The target is an orphan protein from Pseudoalteromonas tunicata.

Target sequence: MKKTDKKMNTAVIKQLNALCDELTFTLTGFRYVSHTLEAKSTQYAITVLLYFDTPENKDAAQLKKGEIVALIQSLLLPTGLTVNEKEIKWLIE

Starting antibody Fv, with heavy (HC) and light (LC) chains each numbered sequentially: VH: DVKLVESGGGLVKLGGSLKLSCAASGFDFSDSRMSWVRQTPEKRLELVAVISRLSLSKYYPDTVKGRFTISRDNAQNTLYLQMSSLKSEDTALYYCARDDTQEIQGLDYWGQGTTLTVSS VL: DVVMTQTPLSLPVSLGDQASISCRSSQSLVDSGGETNLHWYLQKPGQSPKLLIYKVSNRFSGVPDRFSGSGSGTDFTLKISRVEAEDLGVYFCSQSDKVLYTFGGGTKLEIK

Predicted starting complex, target first:
């Protein structure tokens, strides 16, 4: 991984730690957040993975999808990454 | 070294109000969840409030909900607890604590506390 | 809420004795990831609580190896292999479930 890729990943991790902190308060059964970051020729492609303890709690959280997507977009704005619904995965741990 | 210093405690009448402060140093305050915990005269420890690092989320137990407000100023490295409608049950030593969300997942550093006494 | 129950309330010892403190929770503390967020604190006379043991058995920074934690599910134990004067005070267990923290009632370790 290039030095600039490590800097970008560190910046993303900082913002996702803040996201994890907020979701812990608001989402029943939320476990943690992870991501993948792929360097492309001119930019990065990110996937944000949200993990839940049960399918029921995951489904309940998705009723708040609009708010959660907006929060993710707001927190990642300083990194310059674009995140929409398709870059967010909702998983069971 | 992590340091947390509470201040603003004192003697307050029933139904009164008081604001506590906690000055933080020795760690990245803006990247830390923070909590208030109180110790009653019977020496019981009770969670009072929790605030996320960005102040977007707050938690209160039912005993203080609607009467207490946790807040923070990340630019000044300061945590606050605004208390109102004070009851005799609120008499306690109030601690500021850092809330580790990674390895420990619990309260790892506590201040020395500041005393609130609620009098009739 | 998860209720934490400590026994004994008071534990008189002689210096050099082994001490054992029990903590029981009203429900399992094992989370969905297999972690158990059970912690131990020591409050020495006139001081604030200090973290000793986190996640059942992990000693916090600077904690001597004479302190050990064990247990699972709902039953937990803190042991002190050879009590020293600096170990005297009140011991609290606690659990954390996300942002909700509850504490045991405390066990006072004191000289006979």
């Amino acid at each position: 991984m290039k030095k600039t890729d490590k800097k970008m990943n560190t910046a993303v991790i900082k913002q996702l730690n803040a996201l994890c902190d907020e979701l812990t308060f608001t989402l029943t059964g939320f476990r943690y957040v992870s991501h993948t970051l792929e360097a492309k020729s001119t930019q990065y492609a990110i996937t944000v993975l949200l993990y839940f303890d049960t399918p029921e709690n995951k489904d309940a959280a998705q009723l708040k999808k609009g708010e959660i997507v907006a929060l993710i977009q707001s927190l990642l704005l300083p990194t310059g990454l674009t995140v929409n619904e398709k870059e967010i995965k909702w998983l069971i741990e | 070294d992590v340091k947390l210093v509470e201040s603003g405690g004192g003697l307050v009448k029933l139904g009164g109000s008081l604001k506590l402060s906690c000055a933080a140093s020795g760690f990245d305050f803006s990247d830390s969840r923070m909590s208030w915990v109180r110790q009653t005269p019977e020496k019981r420890l009770e969670l009072v409030a929790v605030i996320s690092r960005l102040s977007l989320s707050k938690y209160y137990p039912d005993t203080v909900k609607g009467r207490f407000t946790i807040s923070r100023d990340n630019a000044q490295n300061t945590l606050y607890l605004q208390m109102s409608s004070l009851k005799s049950e609120d008499t306690a030593l109030y601690y500021c604590a850092r809330d580790d969300t990674q390895e420990i997942q619990g309260l790892d550093y506590w201040g020395q506390g500041t005393t609130l006494t609620v009098s009739s | 809420d998860v209720v934490m129950t400590q026994t004994p309330l008071s534990l008189p010892v002689s210096l050099g004795d082994q001490a054992s403190i029990s903590c029981r929770s009203s429900q399992s503390l094992v989370d969905s990831g297999g972690e158990t967020n059970l912690h131990w604190y020591l409050q020495k006379p006139g001081q604030s609580p200090k973290l000793l043991i986190y996640k059942v058995s992990n000693r916090f920074s600077g904690v001597p190896d004479r302190f050990s934690g064990s247990g699972s599910g709902t039953d937990f134990t803190l042991k002190i292999s050879r009590v020293e004067a600096e170990d005297l005070g009140v011991y609290f267990c606690s659990q954390s479930d996300k942002v909700l923290y509850t504490f045991g009632g405390g066990t006072k370790l004191e000289i006979k």

All structures and binding effects here are computed predictions, not measurements.

## Round 1: HC 57 and 59

Is HC S57K+Y59I a gain-of-affinity change? No, it sharply reduces predicted affinity.

In the starting CDR-H2 loop, HC Ser57 hydrogen-bonds to target Glu22, and both it and HC Tyr59 rest against target Phe25. The variant cannot be placed reliably, so its contacts are unknown. Lysine may be too long for the serine's place, but either mutation could be responsible.

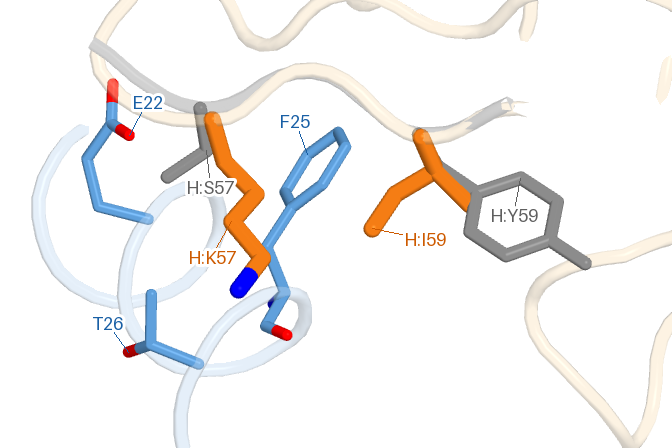
HC S57K+Y59I laid onto the earlier pose, with old side chains gray, new ones orange, and target Glu22, Phe25 and Thr26 blue. In every panel, a dashed line is a polar contact in that particular model; a bond that most other predictions lack is treated as absent in the text.

## Round 2: HC 53

Compared with the current lead, still the starting design, does HC R53N improve binding? No, predicted binding declines steeply.

HC Arg53, in CDR-H2, lies against target Ala18 and Asp21, making a salt bridge and a backbone hydrogen bond with the latter. Asparagine keeps all but the salt bridge, while contacts shift elsewhere in both chains. Its short, polar side chain may be a poor cover for this stretch of helix.

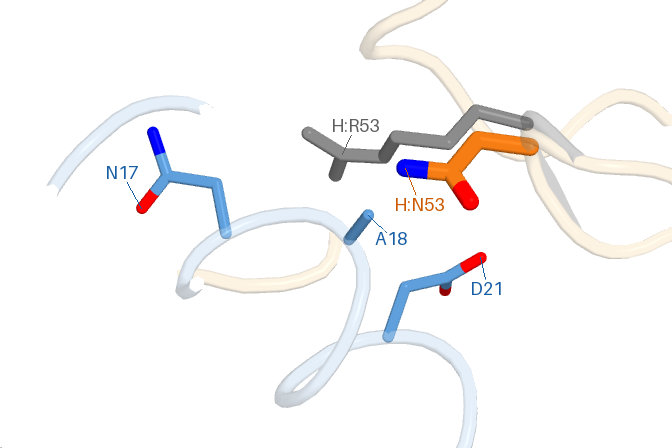
HC R53N beside target Asn17, Ala18 and Asp21.

## Round 3: HC 53 and LC 99

Would HC R53K + LC V99P compromise the binder's hold? Yes, the modelled hold is far weaker.

Lysine retains the positive charge that paired with target Asp21, while proline replaces a CDR-L3 valine that touches target Phe25. No dependable binding arrangement emerges. Proline could distort that loop, though its effect cannot be separated from lysine's.

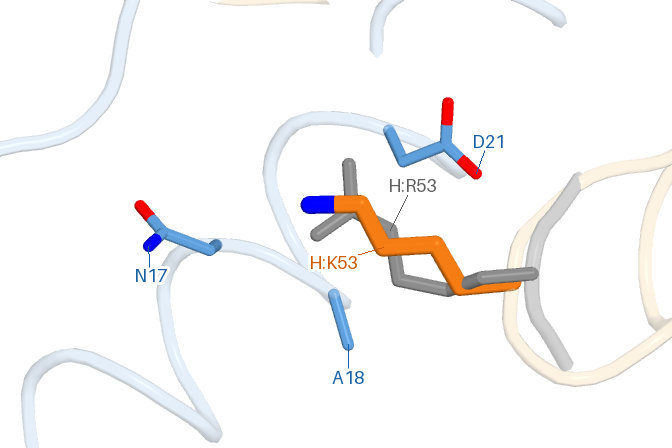
HC R53K with target Asn17, Ala18 and Asp21.

## Round 4: HC 55

How would HC S55T change engagement with the target? It greatly weakens predicted engagement.

HC Ser55 only grazes target Glu22, and the variant's placement is uncertain, so contacts do not explain the loss. One possibility is that this part of CDR-H2 cannot accommodate a branched side chain.

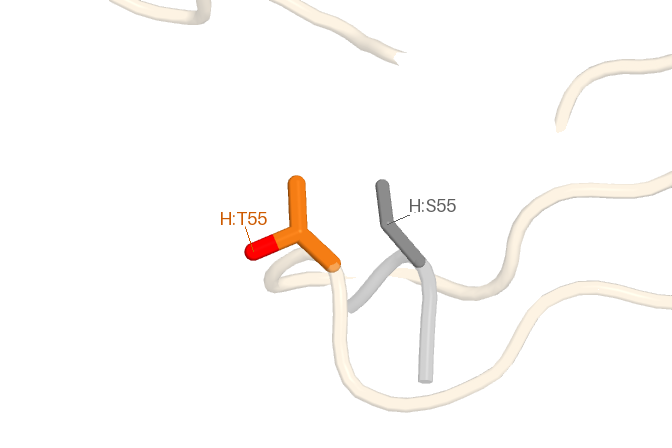
HC S55T, with no target residue near enough to draw.

## Round 5: HC 53

Is HC R53M a gain-of-affinity mutation? Yes, predicted affinity improves, and this becomes the current lead.

Methionine gives up the salt bridge but keeps the packing against target Ala18 and Asp21 and the backbone hydrogen bond. HC Leu54 now reaches target Leu75, and a backbone hydrogen bond to target Glu22 passes from HC Ser57 to HC Leu56. HC Tyr59 loses its packing with target Phe25, and LC Asp31 its salt bridge with target Arg31.

Charge is evidently dispensable at HC 53. Since asparagine also removes it and fares badly, methionine's long, nonpolar side chain probably makes the difference.

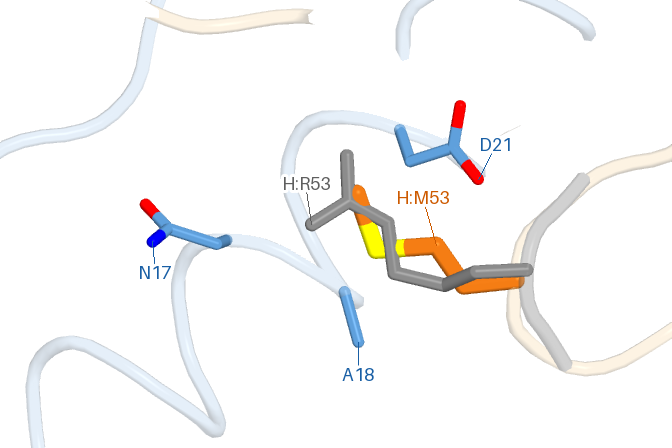
HC R53M against target Asn17, Ala18 and Asp21.

## Round 6: HC 54 and LC 99

Does HC L54N + LC V99M bind better than the current lead? No, computed binding declines.

HC Leu54 nestles against target Ala18, Glu22 and Leu75, which asparagine hardly reaches. LC Met99 preserves the contact with target Phe25. Lost nonpolar packing at HC 54 is a plausible cause, but LC Ser32 and Lys98 also lose contacts, and neither mutation is tested alone.

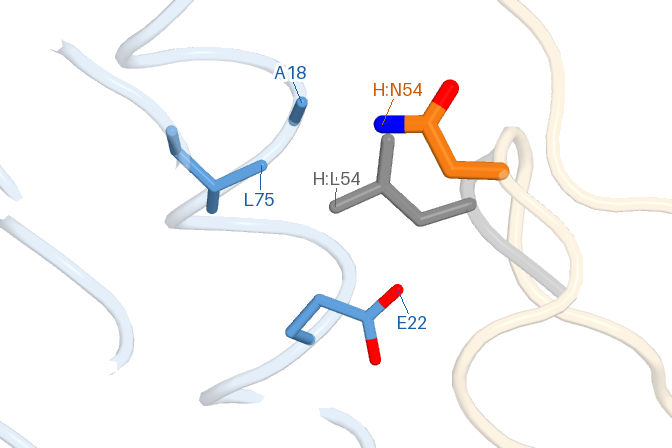
HC L54N near target Ala18, Glu22 and Leu75.

## Round 7: HC 58 and 107

Would HC K58T+L107I compromise the hold on the target? That is unlikely: the hold is predicted to tighten, and both mutations join the current lead.

HC 58, in CDR-H2, only brushes target Phe25 as lysine or threonine. HC 107, in CDR-H3, makes no lasting target contact in either form. The contacts leave this gain unexplained.

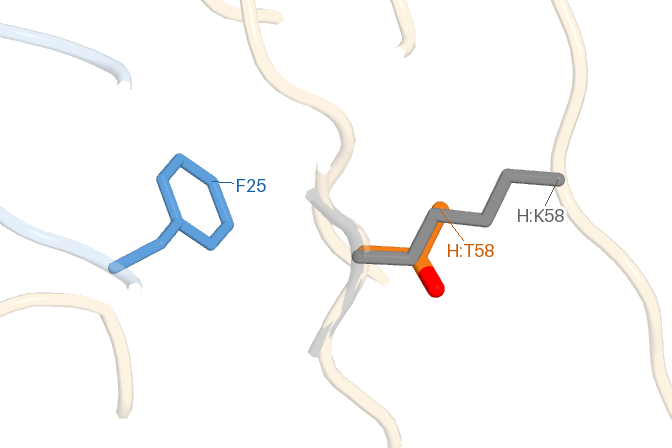
HC K58T near target Phe25.

## Round 8: HC 55 and 99

How would HC S55A+D99V change engagement? It strengthens modelled engagement, and both mutations are carried forward.

HC Ala55 skims target Glu22 as serine did, and HC 99, in CDR-H3, has no stable target contact before or after. The benefit may be indirect, perhaps through loop shape. Alanine fits the idea that HC 55 needs to be small, but neither mutation can claim the credit.

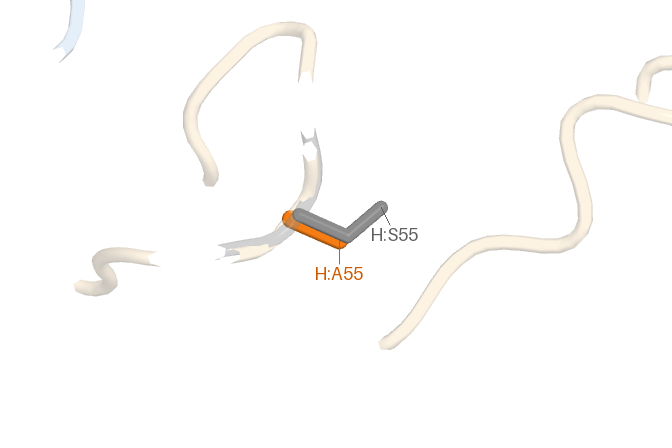
HC S55A, with no target residue within drawing range.

## Round 9: HC 52

Is HC S52M a gain-of-affinity mutation? No, expected affinity falls sharply.

HC Ser52, in CDR-H2, hydrogen-bonds to target Glu22 and sits against target Phe25. Methionine touches target Asp21 and Phe25 but loses that bond, and HC Val50 and Ser57 lose their packing on the ring. The larger side chain probably crowds a site suited to a small hydroxyl group.

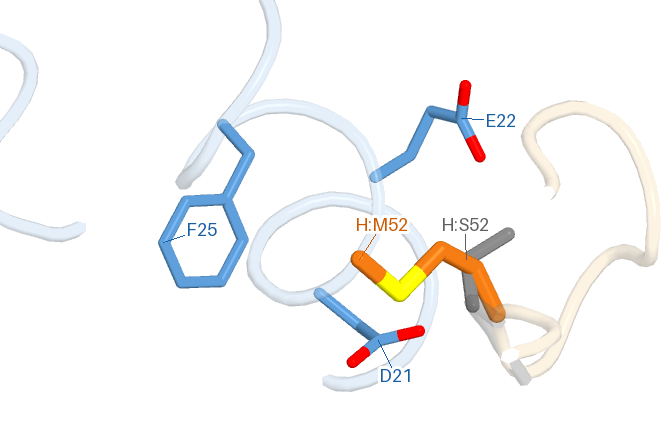
HC S52M among target Asp21, Glu22 and Phe25.

## Round 10: HC 53 and 57

Against the current lead, does HC M53I+S57N improve binding? No, predicted binding declines.

Isoleucine keeps methionine's contacts with target Ala18 and Asp21, and asparagine keeps serine's with target Glu22 and Phe25. A backbone hydrogen bond to target Glu22 moves from HC Leu56 to HC Leu54. This hints that the new shapes nudge the loop, but the contacts offer no clear cause.

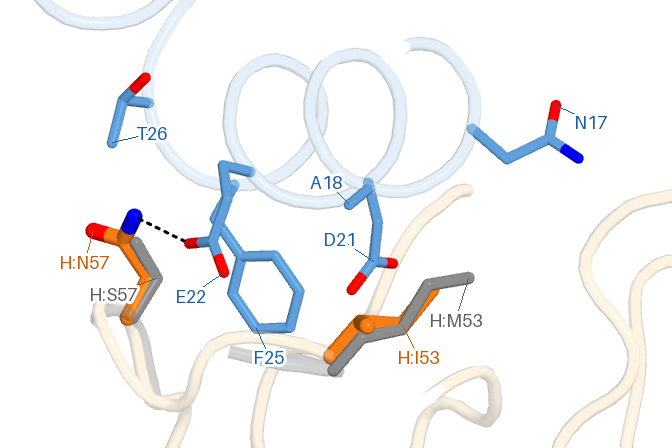
HC M53I+S57N with target residues including Ala18, Asp21, Glu22 and Phe25.

## Round 11: HC 33 and 56

Would HC R33W+L56T compromise the binder's hold? Yes, it is predicted to do so severely.

HC Arg33, in CDR-H1, forms a salt bridge with target Asp21 and leans on target Phe25. HC Leu56 meets target Glu22 through packing and a backbone hydrogen bond. Tryptophan cannot supply the charge, and threonine offers less nonpolar surface. Either could matter, but the variant has no trustworthy structure to inspect.

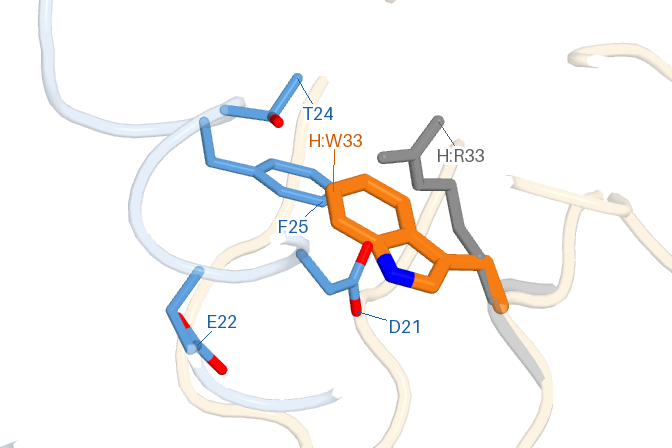
HC R33W laid onto the earlier pose, beside target Asp21, Glu22, Thr24 and Phe25.

## Round 12: HC 51 and 54

How would HC I51P+L54M change engagement? It leaves computed engagement much weaker.

In the current lead, HC Leu54 rests on target Ala18, and methionine extends this to target Glu22 and Leu75. HC 51 stays marginal to target Phe25. However, HC Leu56 loses its hydrogen bond to target Glu22, and LC Lys98 its bond to the backbone of target Phe30. Proline may strain the base of CDR-H2, although the pair does not isolate it.

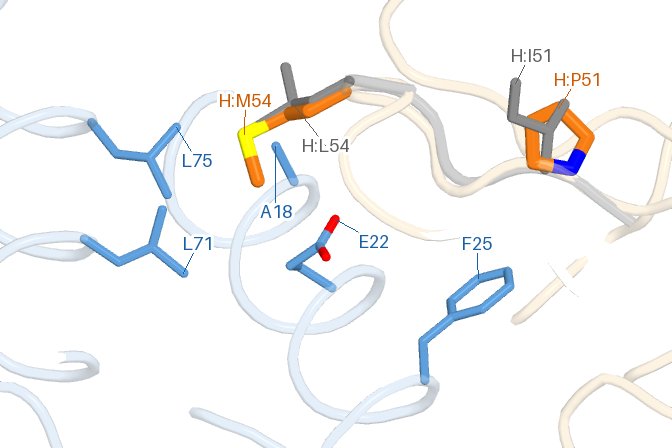
HC I51P+L54M with target Ala18, Glu22, Phe25, Leu71 and Leu75.

## Round 13: HC 33 and 56

Is HC R33H+L56R a gain-of-affinity change? No, it greatly reduces modelled affinity.

Histidine is shorter than arginine and mostly neutral, so it is unlikely to keep the salt bridge to target Asp21. Arginine at HC 56 could in principle pair with target Glu22, but no reliable complex emerges. Both replacements of HC Arg33 fare badly, suggesting that it matters, though each comes with a mutation at HC 56.

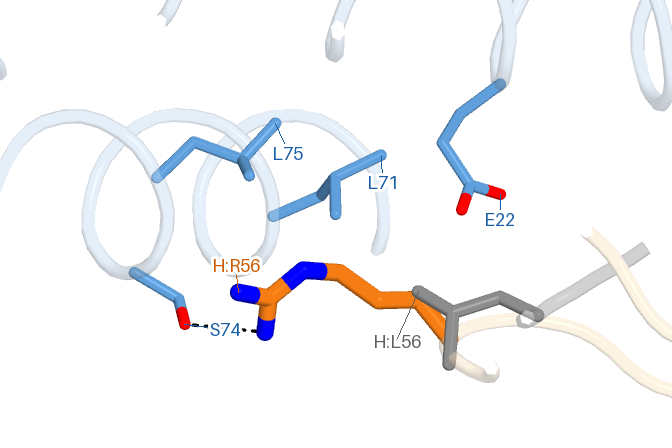
HC L56R near target Glu22, Leu71, Ser74 and Leu75.

## Round 14: HC 53 and LC 100

Does HC M53I + LC L100P improve on the current lead? No, predicted binding declines by a wide margin.

Isoleucine again keeps the contacts with target Ala18 and Asp21, and LC 100 has no persistent target contact either way. Yet nearby LC Lys98 lets go of target Thr24 and Phe30, and HC Leu56 loses its bond to target Glu22. Proline may reshape CDR-L3, and isoleucine may add its own cost.

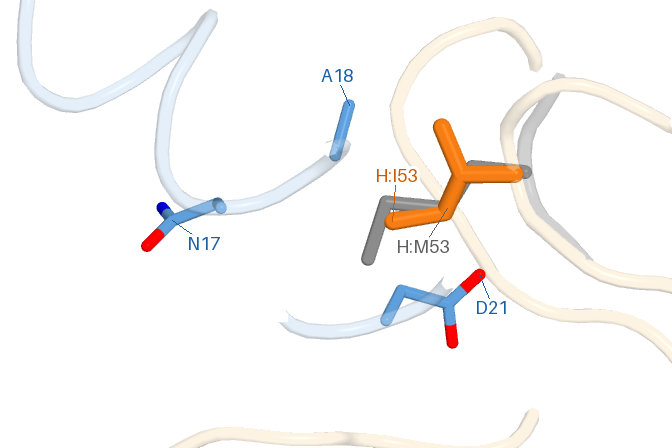
HC M53I beside target Asn17, Ala18 and Asp21.

## Round 15: HC 57 and 101

Would HC S57R+T101L compromise the hold on the target? Yes, the expected hold is far looser.

Arginine lies against target Phe25 and Thr26 but forfeits serine's hydrogen bond to target Glu22. Leucine, in CDR-H3, turns a glancing touch on target Asp21 into packing. Meanwhile, HC Leu56 loses its bond to target Glu22, and LC Lys98 its contacts with target Thr24 and Phe30. The added packing apparently cannot repay these losses.

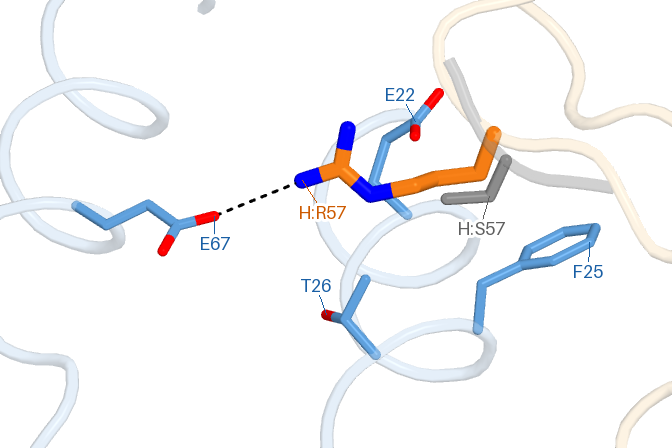
HC S57R with target Glu22, Phe25, Thr26 and Glu67.

## What does this target want from a binder?

The best design carries HC R53M+S55A+K58T+D99V+L107I and is predicted to bind far better than the start.

Its sequence: VH: DVKLVESGGGLVKLGGSLKLSCAASGFDFSDSRMSWVRQTPEKRLELVAVISMLALSTYYPDTVKGRFTISRDNAQNTLYLQMSSLKSEDTALYYCARVDTQEIQGIDYWGQGTTLTVSS VL: DVVMTQTPLSLPVSLGDQASISCRSSQSLVDSGGETNLHWYLQKPGQSPKLLIYKVSNRFSGVPDRFSGSGSGTDFTLKISRVEAEDLGVYFCSQSDKVLYTFGGGTKLEIK

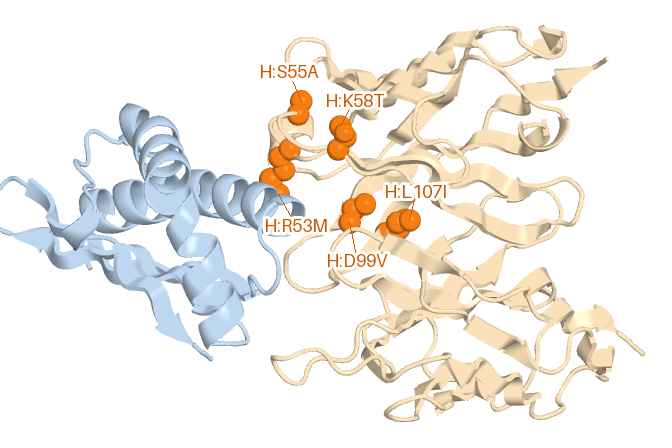
The final complex, with the target pale blue, the binder pale orange and the mutated side chains as orange spheres.

The predictions favor a binder that grips the target helix bearing Ala18, Asp21, Glu22 and Phe25, mainly through CDR-H2. HC Arg33, Val50, Ser52 and Ser57 and LC Val99 gather around target Phe25. Target Asp21 takes a positive partner in HC Arg33, whereas target Glu22 is served by small hydroxyl side chains at HC 52 and 57 and by the backbone of HC Leu56.

Over target Ala18, they favor flexible, nonpolar methionine at HC 53, the only gain traced to a single mutation, with leucine beside it and a small residue at HC 55. Around this core, HC Asp28 pairs with target Lys14, LC Ser32 bonds to target Arg31, and LC Lys98 holds target Thr24 and the Phe30 backbone.

The predictions disfavor bulk at HC 52, asparagine at HC 53 and threonine at HC 55. Paired mutations also argue, less directly, against enlarging HC Ser57, replacing HC Arg33, Leu54 or Leu56, and putting proline into CDR-H2 or CDR-L3. Extra contacts or extra positive charge do not ensure better predicted binding, while positions with little or no target contact can still improve it.